# Notes on a minibinder for a DUF3781 domain-containing protein

The target was a DUF3781 domain-containing protein from Cytophagales.

Target sequence, possibly a single domain: MKTIEIIQKEQIRDLKFCKKEVLSDEMAIRRRNFDLMRAQALGNLLKSKVNITFETADEKAYQVNTTVWAVGTEFICLKSDIHIPINSIREVD

Starting minibinder: SKEEKRKILKKFAIDTLEYMEELIEEAAPDLLEEFDKIFEEAIKNGVSKEILEKLKKIKKEIKNKEVKKYFEEALEDLEEVFDLLNQ

Predicted complex (target, then binder):
């Protein structure tokens, strides 16, 4: 069972990511992409935070509660120029 | 600004409809022609209460349980967009 550690977004800078896609199901990938688009819209409109669950290169799982500022092709951008690779994200809530 | 918020909401509505179209194309392609007519109307005239009702009817016809759930959740987002744009 994989334990999810709750961290602050500023701690993300200390984490190492790999280029591995963490989701294997195409429908899950489509849902993740939509959820990120939704999170960006909510962040821009209401400054609402979302829970982002992601994996690092050592296969540990983390969760942050934060606003999504931008969604690019390979990365999302959080406040303070913090980035998470999209393919590392398991769930956006 | 109010102008920026309306632009963001309208873009999100279109993005949501595109996601819903992808769900239909993948898992309920027999409904695609009907969905695309609704989508075209929404682009032309914006998301109306009539469009939301038509989308609810499409939702009822989706047989794949998982896709139906995702479609319903997206429809709820469109309903919220409609409410926000009409404040």
């Amino acid at each position: 069972m994989k334990t999810i550690e709750i961290i602050q977004k500023e701690q993300i800078r200390d984490l190492k990511f790999c280029k591995k896609e963490v989701l294997s199901d195409e429908m899950a990938i489509r849902r993740r992409n939509f959820d990120l688009m939704r999170a960006q819209a909510l962040g821009n409109l209401l400054k609402s935070k979302v829970n982002i669950t992601f994996e690092t290169a050592d296969e540990k799982a983390y969760q942050v509660n934060t606003t999504v500022w931008a969604v690019g092709t390979e990365f999302i951008c959080l406040k303070s120029d913090i980035h998470i690779p999209i393919n590392s994200i398991r769930e956006v809530d | 600004s109010k102008e920026e918020k309306r632009k963001i909401l309208k873009k999100f509505a279109i993005d949501t409809l595109e996601y819903m179209e992808e769900l239909i194309e993948e898992a309920a392609p027999d409904l695609l022609e009907e969905f695309d007519k609704i989508f075209e109307e929404a682009i032309k005239n914006g998301v109306s209460k009539e469009i939301l009702e038509k989308l609810k009817k499409i939702k009822k016809e989706i047989k794949n349980k998982e896709v139906k759930k995702y479609f319903e959740e997206a429809l709820e987002d469109l309903e919220e967009v409609f409410d926000l744009l009409n404040q």

All structures and binding outcomes here were predicted by computation, and none was measured in an assay.

## Helices 1 and 4 along the target's Arg30 to Arg38

Design 1 combined Lys7Arg, Tyr70Leu, Glu73Tyr and Asp77Thr, which together boosted predicted binding. On the binder's helix 4, Glu73 had formed a salt bridge with the target's Arg31. Tyr73 instead lay against Arg31 and Phe34 and hydrogen-bonded to Asp35. Thr77 traded the salt bridge from Asp77 to the target's Arg38 for a hydrogen bond, and also reached Phe34. Leu70 kept the old tyrosine's contacts with the target's Met27 and Arg31, while position 7 on helix 1 had no lasting contact either way.

Elsewhere, the binder's Ala74 met Phe34 and its Glu80 paired with Arg38, while its Phe12 left Phe34 and its Glu22 lost a salt bridge to Arg30. Covering the target's Phe34 ring with uncharged helix 4 side chains may have helped, though no single swap could be credited. This became the working design.

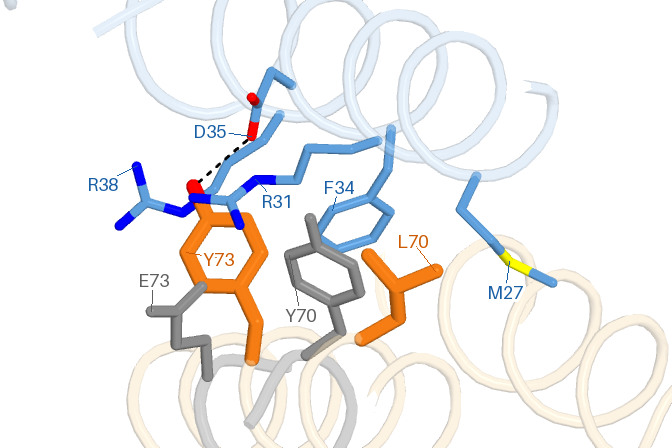
Glu73Tyr and Tyr70Leu beside the target's Met27, Arg31, Phe34, Asp35 and Arg38, with old side chains in gray, new ones in orange and target residues in blue. These views use one predicted model apiece and draw its polar contacts as dashes; the text follows the consensus of the predictions, so the two can differ.

Design 2 carried Phe12Arg, Tyr19Glu, Glu22Leu and Ala74Lys, and its predicted interaction was far weaker than the working design's. It could not be placed reliably on the target. The binder's Phe12 had rested on the target's Met37, Arg38 and Ala41, Tyr19 on Arg30 and Phe34, and Ala74 on Phe34, while Glu22 only grazed Arg30. Putting charges at three largely nonpolar contact sites was a plausible cause, but the swaps were not separated here. The set was dropped.

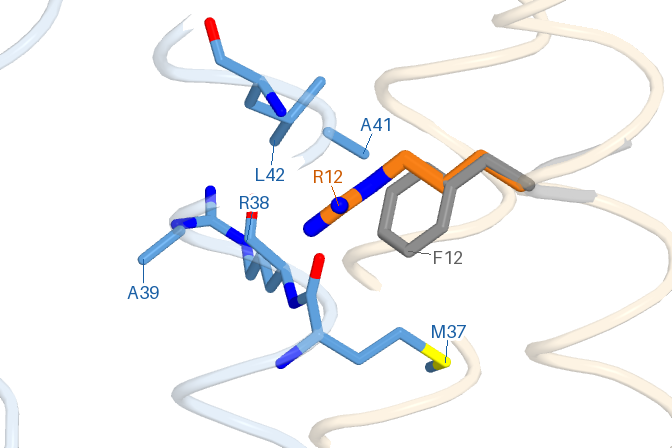
Phe12Arg laid onto the earlier design's pose, with the target's Met37, Arg38, Ala39, Ala41 and Leu42.

For Glu22Leu alone, in design 3, binding was expected to fall. Again no dependable binding position emerged. Glu22, on helix 1, had made only marginal contact with the target's Arg30, so lost contact explained little. Leucine may have been poorly suited to a spot beside that charged side chain, where a polar residue could interact with it or with water. Glu22 stayed.

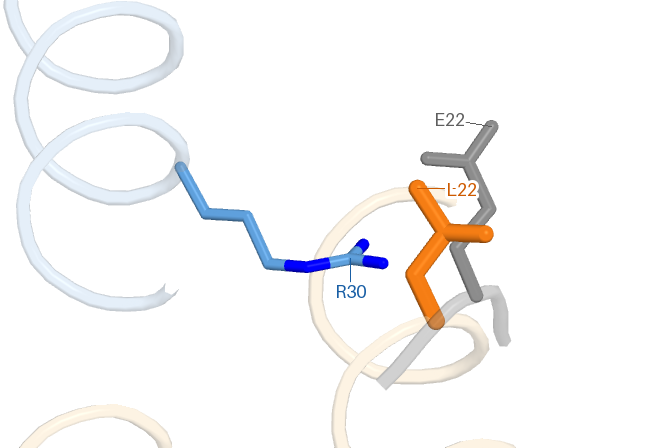
Glu22Leu with the target's Arg30.

As a result of Tyr19Met and Leu70Ile, design 4's predicted affinity decreased sharply, and its placement was uncertain. The binder's Tyr19 had covered the target's Arg30 and Phe34, and Leu70 had touched Met27 and Arg31. Both replacements were hydrophobic, but methionine lacks a flat ring and isoleucine branches closer to the backbone than leucine. Either change of shape could have spoiled the fit, and neither was kept.

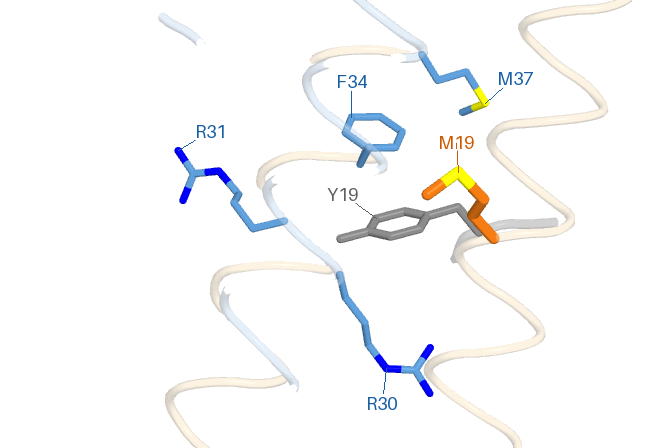
Tyr19Met with the target's Arg30, Arg31, Phe34 and Met37.

Once Tyr19Phe was introduced in design 5, the modelled interaction strengthened. Phe19 lay against the target's Arg30 and Phe34 just as tyrosine had, although the binder's Ala74 eased away from Phe34. The contacts did not account for the gain. A reasonable inference was that this site suited an aromatic ring and had no use for a hydroxyl, which is costly to bury without a partner. Phe19 joined the working design.

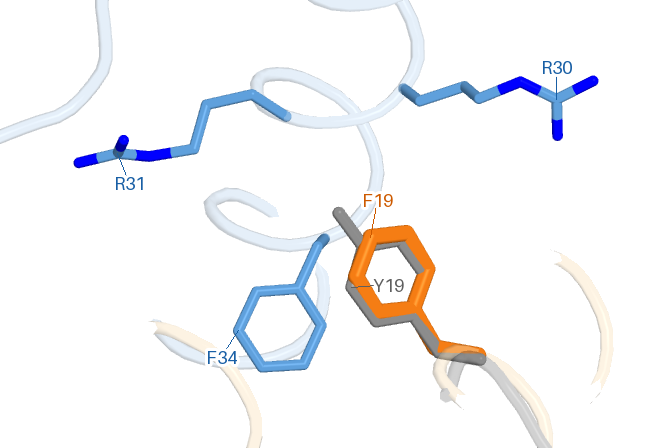
Tyr19Phe with the target's Arg30, Arg31 and Phe34.

Lys69Asp, in design 6, made predicted binding essentially no different. Neither side chain at this helix 4 position stayed in touch with the target, which probably explained why reversing the charge mattered so little. Lys69 was retained.

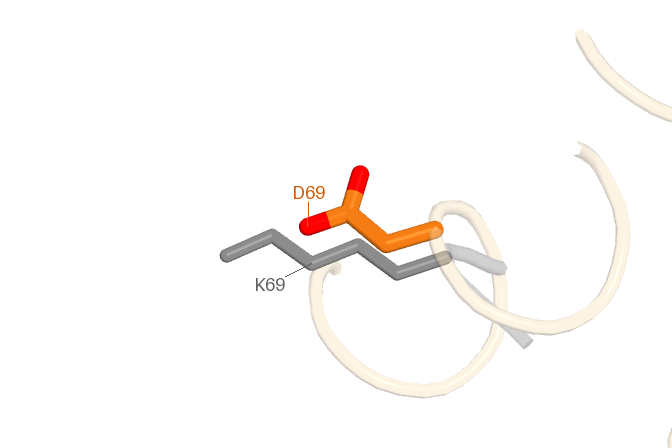
Lys69Asp, with no target residue near enough to draw.

## Around the target's Phe34, and the binder's helix 3

In design 7, Ala74Glu greatly reduced predicted binding. The small helix 4 alanine had sat just within reach of the target's Phe34, and the glutamate variant had no trustworthy placement. A carboxylate there would probably have been shielded from water against a nonpolar ring. The same reasoning could apply to the lysine in design 2, though that came with other swaps. Glutamate was not taken forward.

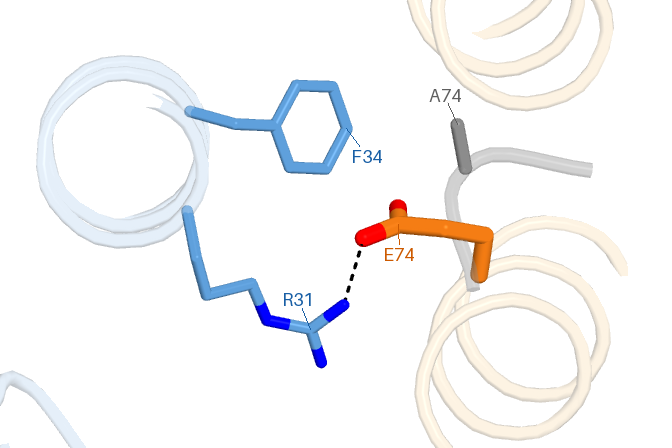
Ala74Glu with the target's Arg31 and Phe34.

Carrying Thr16Ile and Glu26Val, design 8 was predicted to bind more strongly than the working design. On helix 1, Ile16 kept threonine's contact with the target's Phe34 but offered it a wholly hydrocarbon surface. Val26 gave up the glutamate's salt bridge and only skimmed the target's Arg30. The binder's Leu70 also reached Arg30, and Ala74 returned to Phe34. Better burial of that ring may have contributed, though the swaps were not tried apart. The salt bridge was evidently dispensable in this combination, and both swaps entered the working design.

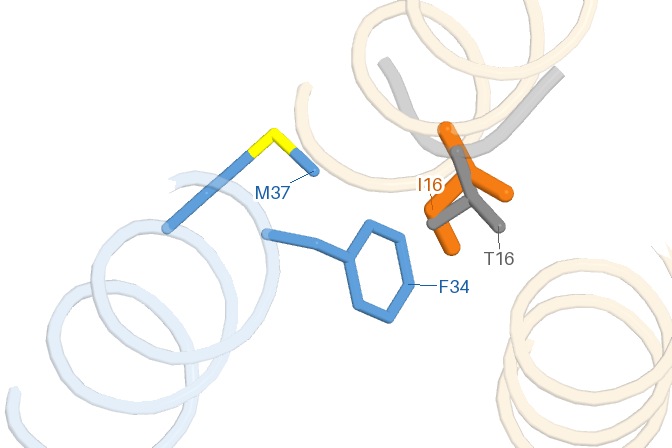
Thr16Ile with the target's Phe34 and Met37.

For Glu50Lys, in design 9, binding was expected to hold about level. This position on the binder's helix 3 made no sustained target contact with either charge, so the swap had little obvious means of affecting the interface. The working design kept Glu50.

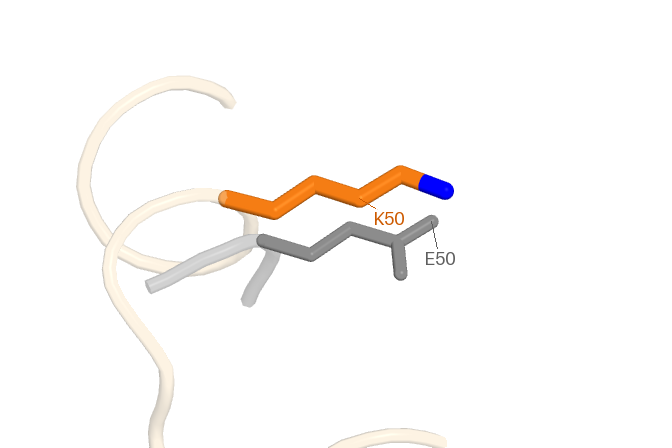
Glu50Lys, with no target residue within drawing range.

As a result of Ala74Met, design 10's computed affinity increased. Methionine touched the target's Phe34, as alanine had, with a longer, flexible, nonpolar side chain that probably filled the space beside the ring more completely. Set against the glutamate result, this suggested that the site had room for bulk but disfavored charge.

The surrounding contacts also rearranged. The binder's Phe19 left Arg30 and gained the target's Asn33 and Met37, and its Leu23 settled against Met27. The binder's Val67 lost Met27, and Leu70 lost Arg30. Met74 was carried into the working design.

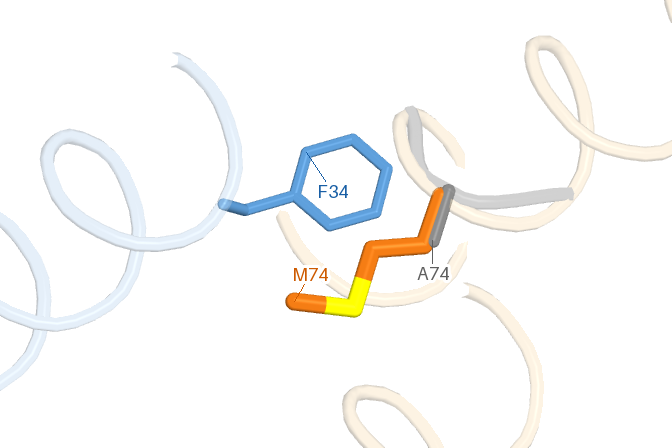
Ala74Met with the target's Phe34.

## Binder positions outside the contact surface

Once Glu61Lys and Leu85Tyr were introduced in design 11, the predicted interaction weakened severely. The binder took up a different position on the target. Yet neither position 61 on helix 3 nor position 85 near the end of helix 4 made steady target contact, before or after. Direct contacts offered no explanation, and the pair was set aside.

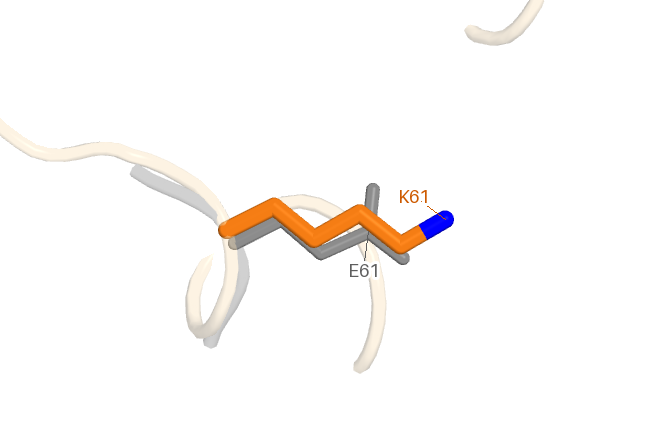
Glu61Lys with the old binder laid onto the variant's pose and no target residue near enough to draw.

Leu85Tyr alone, in design 12, made predicted binding much weaker. The binder again docked differently, with Tyr85 still clear of the target. This swap was therefore enough for a loss like that of design 11, and the effect of Glu61Lys remained unknown. The larger, more polar ring may have disturbed how the binder's own helices fitted together, but that was conjecture. Leu85 stayed.

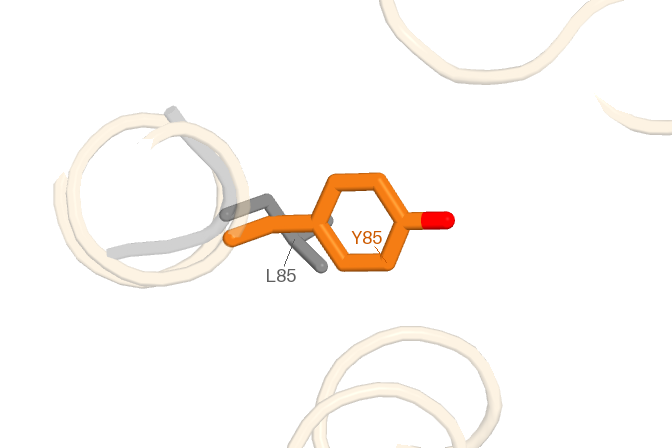
Leu85Tyr with the old binder superposed on the variant's pose and no target residue within drawing range.

Design 13 paired Arg6Lys with Asp30Glu, and predicted binding dropped steeply. The binding arrangement changed, although both swaps preserved charge and neither binder position, on helices 1 and 2 respectively, engaged the target in either form. The contacts gave no reason for the result. Neither swap was adopted.

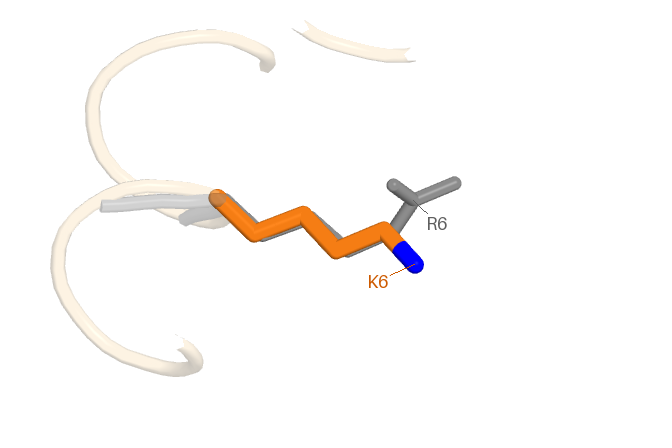
Arg6Lys with the old binder laid onto the variant's pose and no target residue close enough to show.

## Tyr73 and the length of the helix 1 and helix 4 face

Carrying Phe12Leu, Val26Leu, Tyr73Phe and Leu84Met, design 14 had a far weaker predicted interaction than the working design. No reliable complex emerged. The binder's Phe12 had spanned the target's Met37, Arg38 and Ala41, Val26 had rested on Arg30, and Leu84 had brushed Leu45. Tyr73 had lain across the target's Arg31, Phe34 and Asp35, with a hydrogen bond to Asp35 that phenylalanine could not make. Unlike the hydroxyl removed at position 19, this one had a target partner. Its loss or the smaller side chain at position 12 could have mattered, but neither was isolated. All four swaps were discarded.

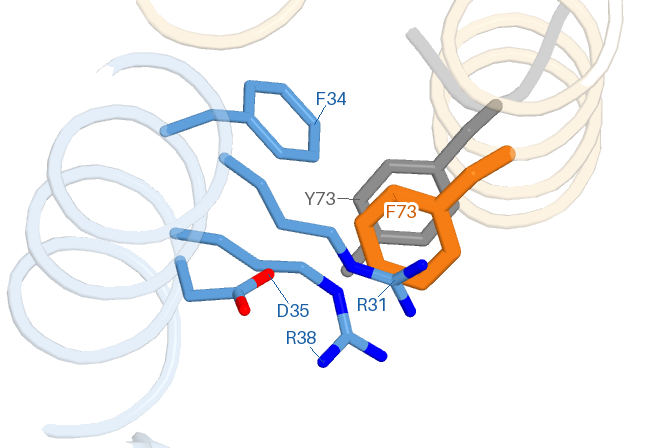
Tyr73Phe with the target's Arg31, Phe34, Asp35 and Arg38.

For design 15, with Leu9Thr, Tyr73Trp, Thr77Phe and Leu84Tyr, binding was expected to fall a long way. The binder sat differently on the target. Leu9 and Leu84 had been at the target's Leu45, the latter only lightly, whereas Thr9 grazed Met27 and Tyr84 leaned on it. Trp73 met the target's Met37 in place of Arg31, Phe34 and Asp35, and the hydrogen bond was gone. Phe77 kept threonine's contact with Phe34 and added Asn33 and Met37. The larger rings may not have fitted the original arrangement, and their new contacts did not make up for the change. The working design stood.

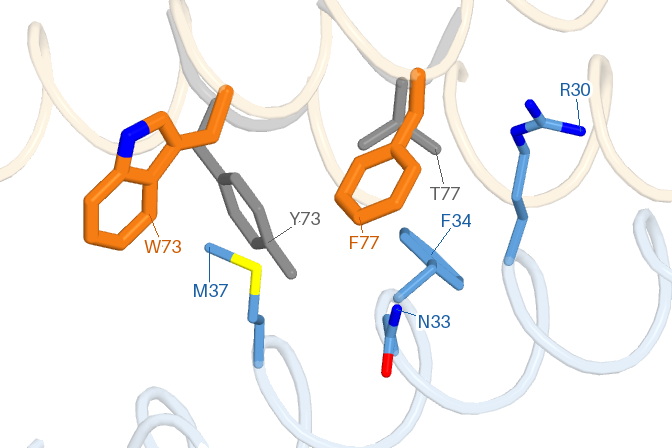
Thr77Phe and Tyr73Trp with the old binder laid onto the variant's pose, beside the target's Arg30, Asn33, Phe34 and Met37.

As a result of Ala13Met, design 16's predicted affinity decreased greatly. The binder adopted another placement, although neither residue at this helix 1 position held a target contact. The swap was chemically the same as Ala74Met, but here the added bulk had no target surface to cover and may have crowded the binder's own helices. Ala13 was kept.

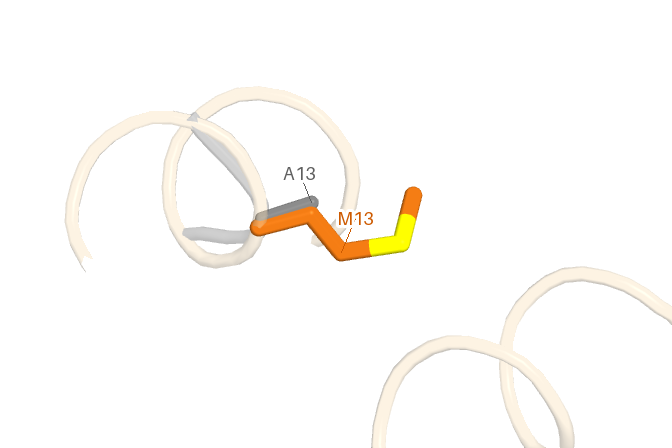
Ala13Met with the old binder superposed on the variant's pose and no target residue near enough to draw.

Once Ala13Met, Ile24Val, Tyr73His and Asp83Glu were introduced together in design 17, the modelled interaction became far weaker. The binder shifted, and His73 kept none of tyrosine's contacts with the target's Arg31, Phe34 and Asp35. Positions 13, 24 and 83 stayed out of contact. Along helix 1, Ile8 lost the target's Asn44, Phe19 lost Asn33 and Leu23 lost Met27. Because Ala13Met alone had already caused a large predicted loss, histidine could not be singled out. None of these swaps went forward.

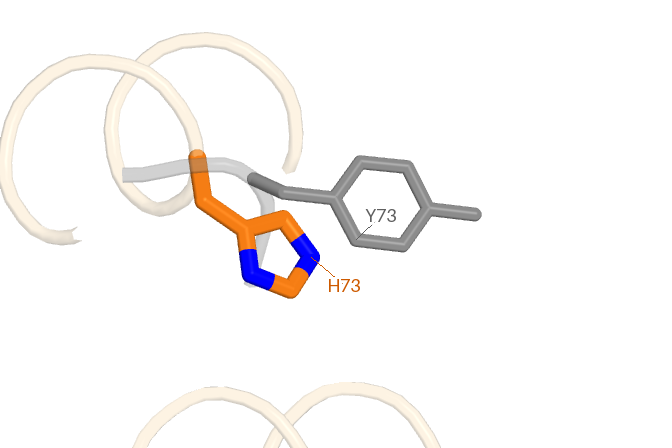
Tyr73His with the old binder laid onto the variant's pose and no target residue within drawing range.

Glu22Ser and Glu80Lys, in design 18, made predicted binding about the same. Ser22 hydrogen-bonded to the target's Arg30, which glutamate had only grazed. On helix 4, Lys80 lost the faint contact that Glu80 still had with the target's Arg38. The effects may each have been small, or may have cancelled. Together with design 3, this suggested that position 22 favored a polar side chain without needing a negative charge. The working design was left unchanged.

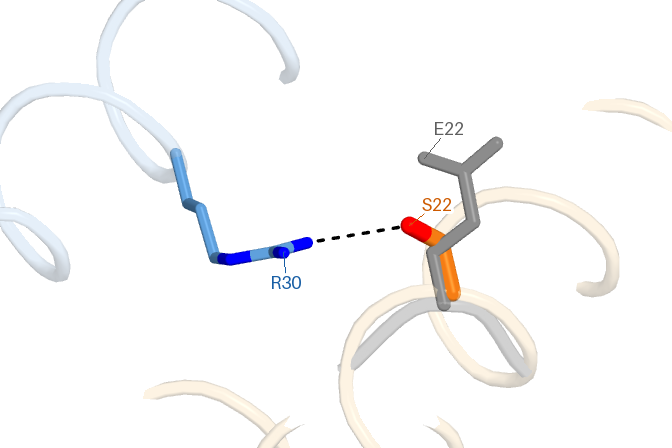
Glu22Ser with the target's Arg30.

## The assembled interface

Design 10 was the best overall. Its predicted binding was far better than the starting binder's, and its interface was modelled with confidence. It carried Lys7Arg, Thr16Ile, Tyr19Phe, Glu26Val, Tyr70Leu, Glu73Tyr, Ala74Met and Asp77Thr.

Final sequence: SKEEKRRILKKFAIDILEFMEELIEVAAPDLLEEFDKIFEEAIKNGVSKEILEKLKKIKKEIKNKEVKKLFEYMLETLEEVFDLLNQ

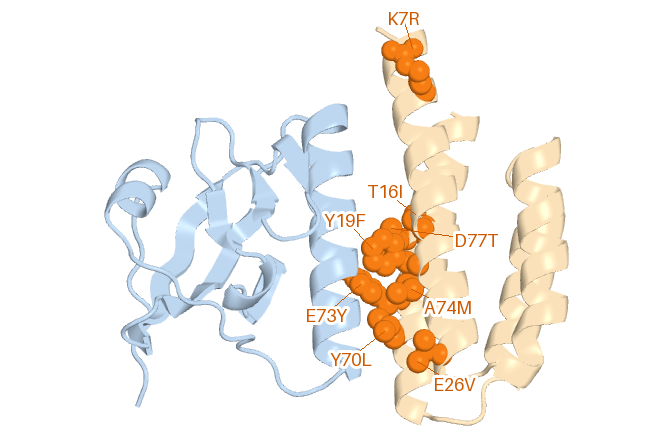
The whole final complex, with the target in pale blue, the binder in pale orange and side chains that differ from the start as orange spheres.

The predictions favored a mostly nonpolar face on binder helices 1 and 4, centered on the target's Phe34. That ring was enclosed by the binder's Ile16, Phe19, Tyr73, Met74 and Thr77. Single swaps gave the clearest guidance: phenylalanine over tyrosine at position 19, and methionine over alanine at 74, with glutamate there strongly disfavored. Position 73 appeared to suit a tyrosine hydrogen-bonded to the target's Asp35, and position 77 a small uncharged residue, though both were only changed alongside others.

Toward one end, the favored design set the binder's Phe12 against the target's Met37, Arg38 and Ala41, with Asp15 also touching Met37. The binder's Ile8, Leu9 and Lys5 covered Leu45. At the other end, its Leu23, Val26 and Leu70 met the target's Met27, Arg30 and Arg31 respectively. Despite the target's many arginines, the predictions favored designs that gave up salt bridges to them while gaining nonpolar contact, provided binder position 22 stayed polar.

The predictions argued against charge beside the target's Phe34, leucine at binder position 22, and the bulkier replacements tried at the binder's Ala13 and Leu85. Charge reversals at binder positions 50 and 69 were tolerated, but lying outside the interface did not by itself make a position safe to change.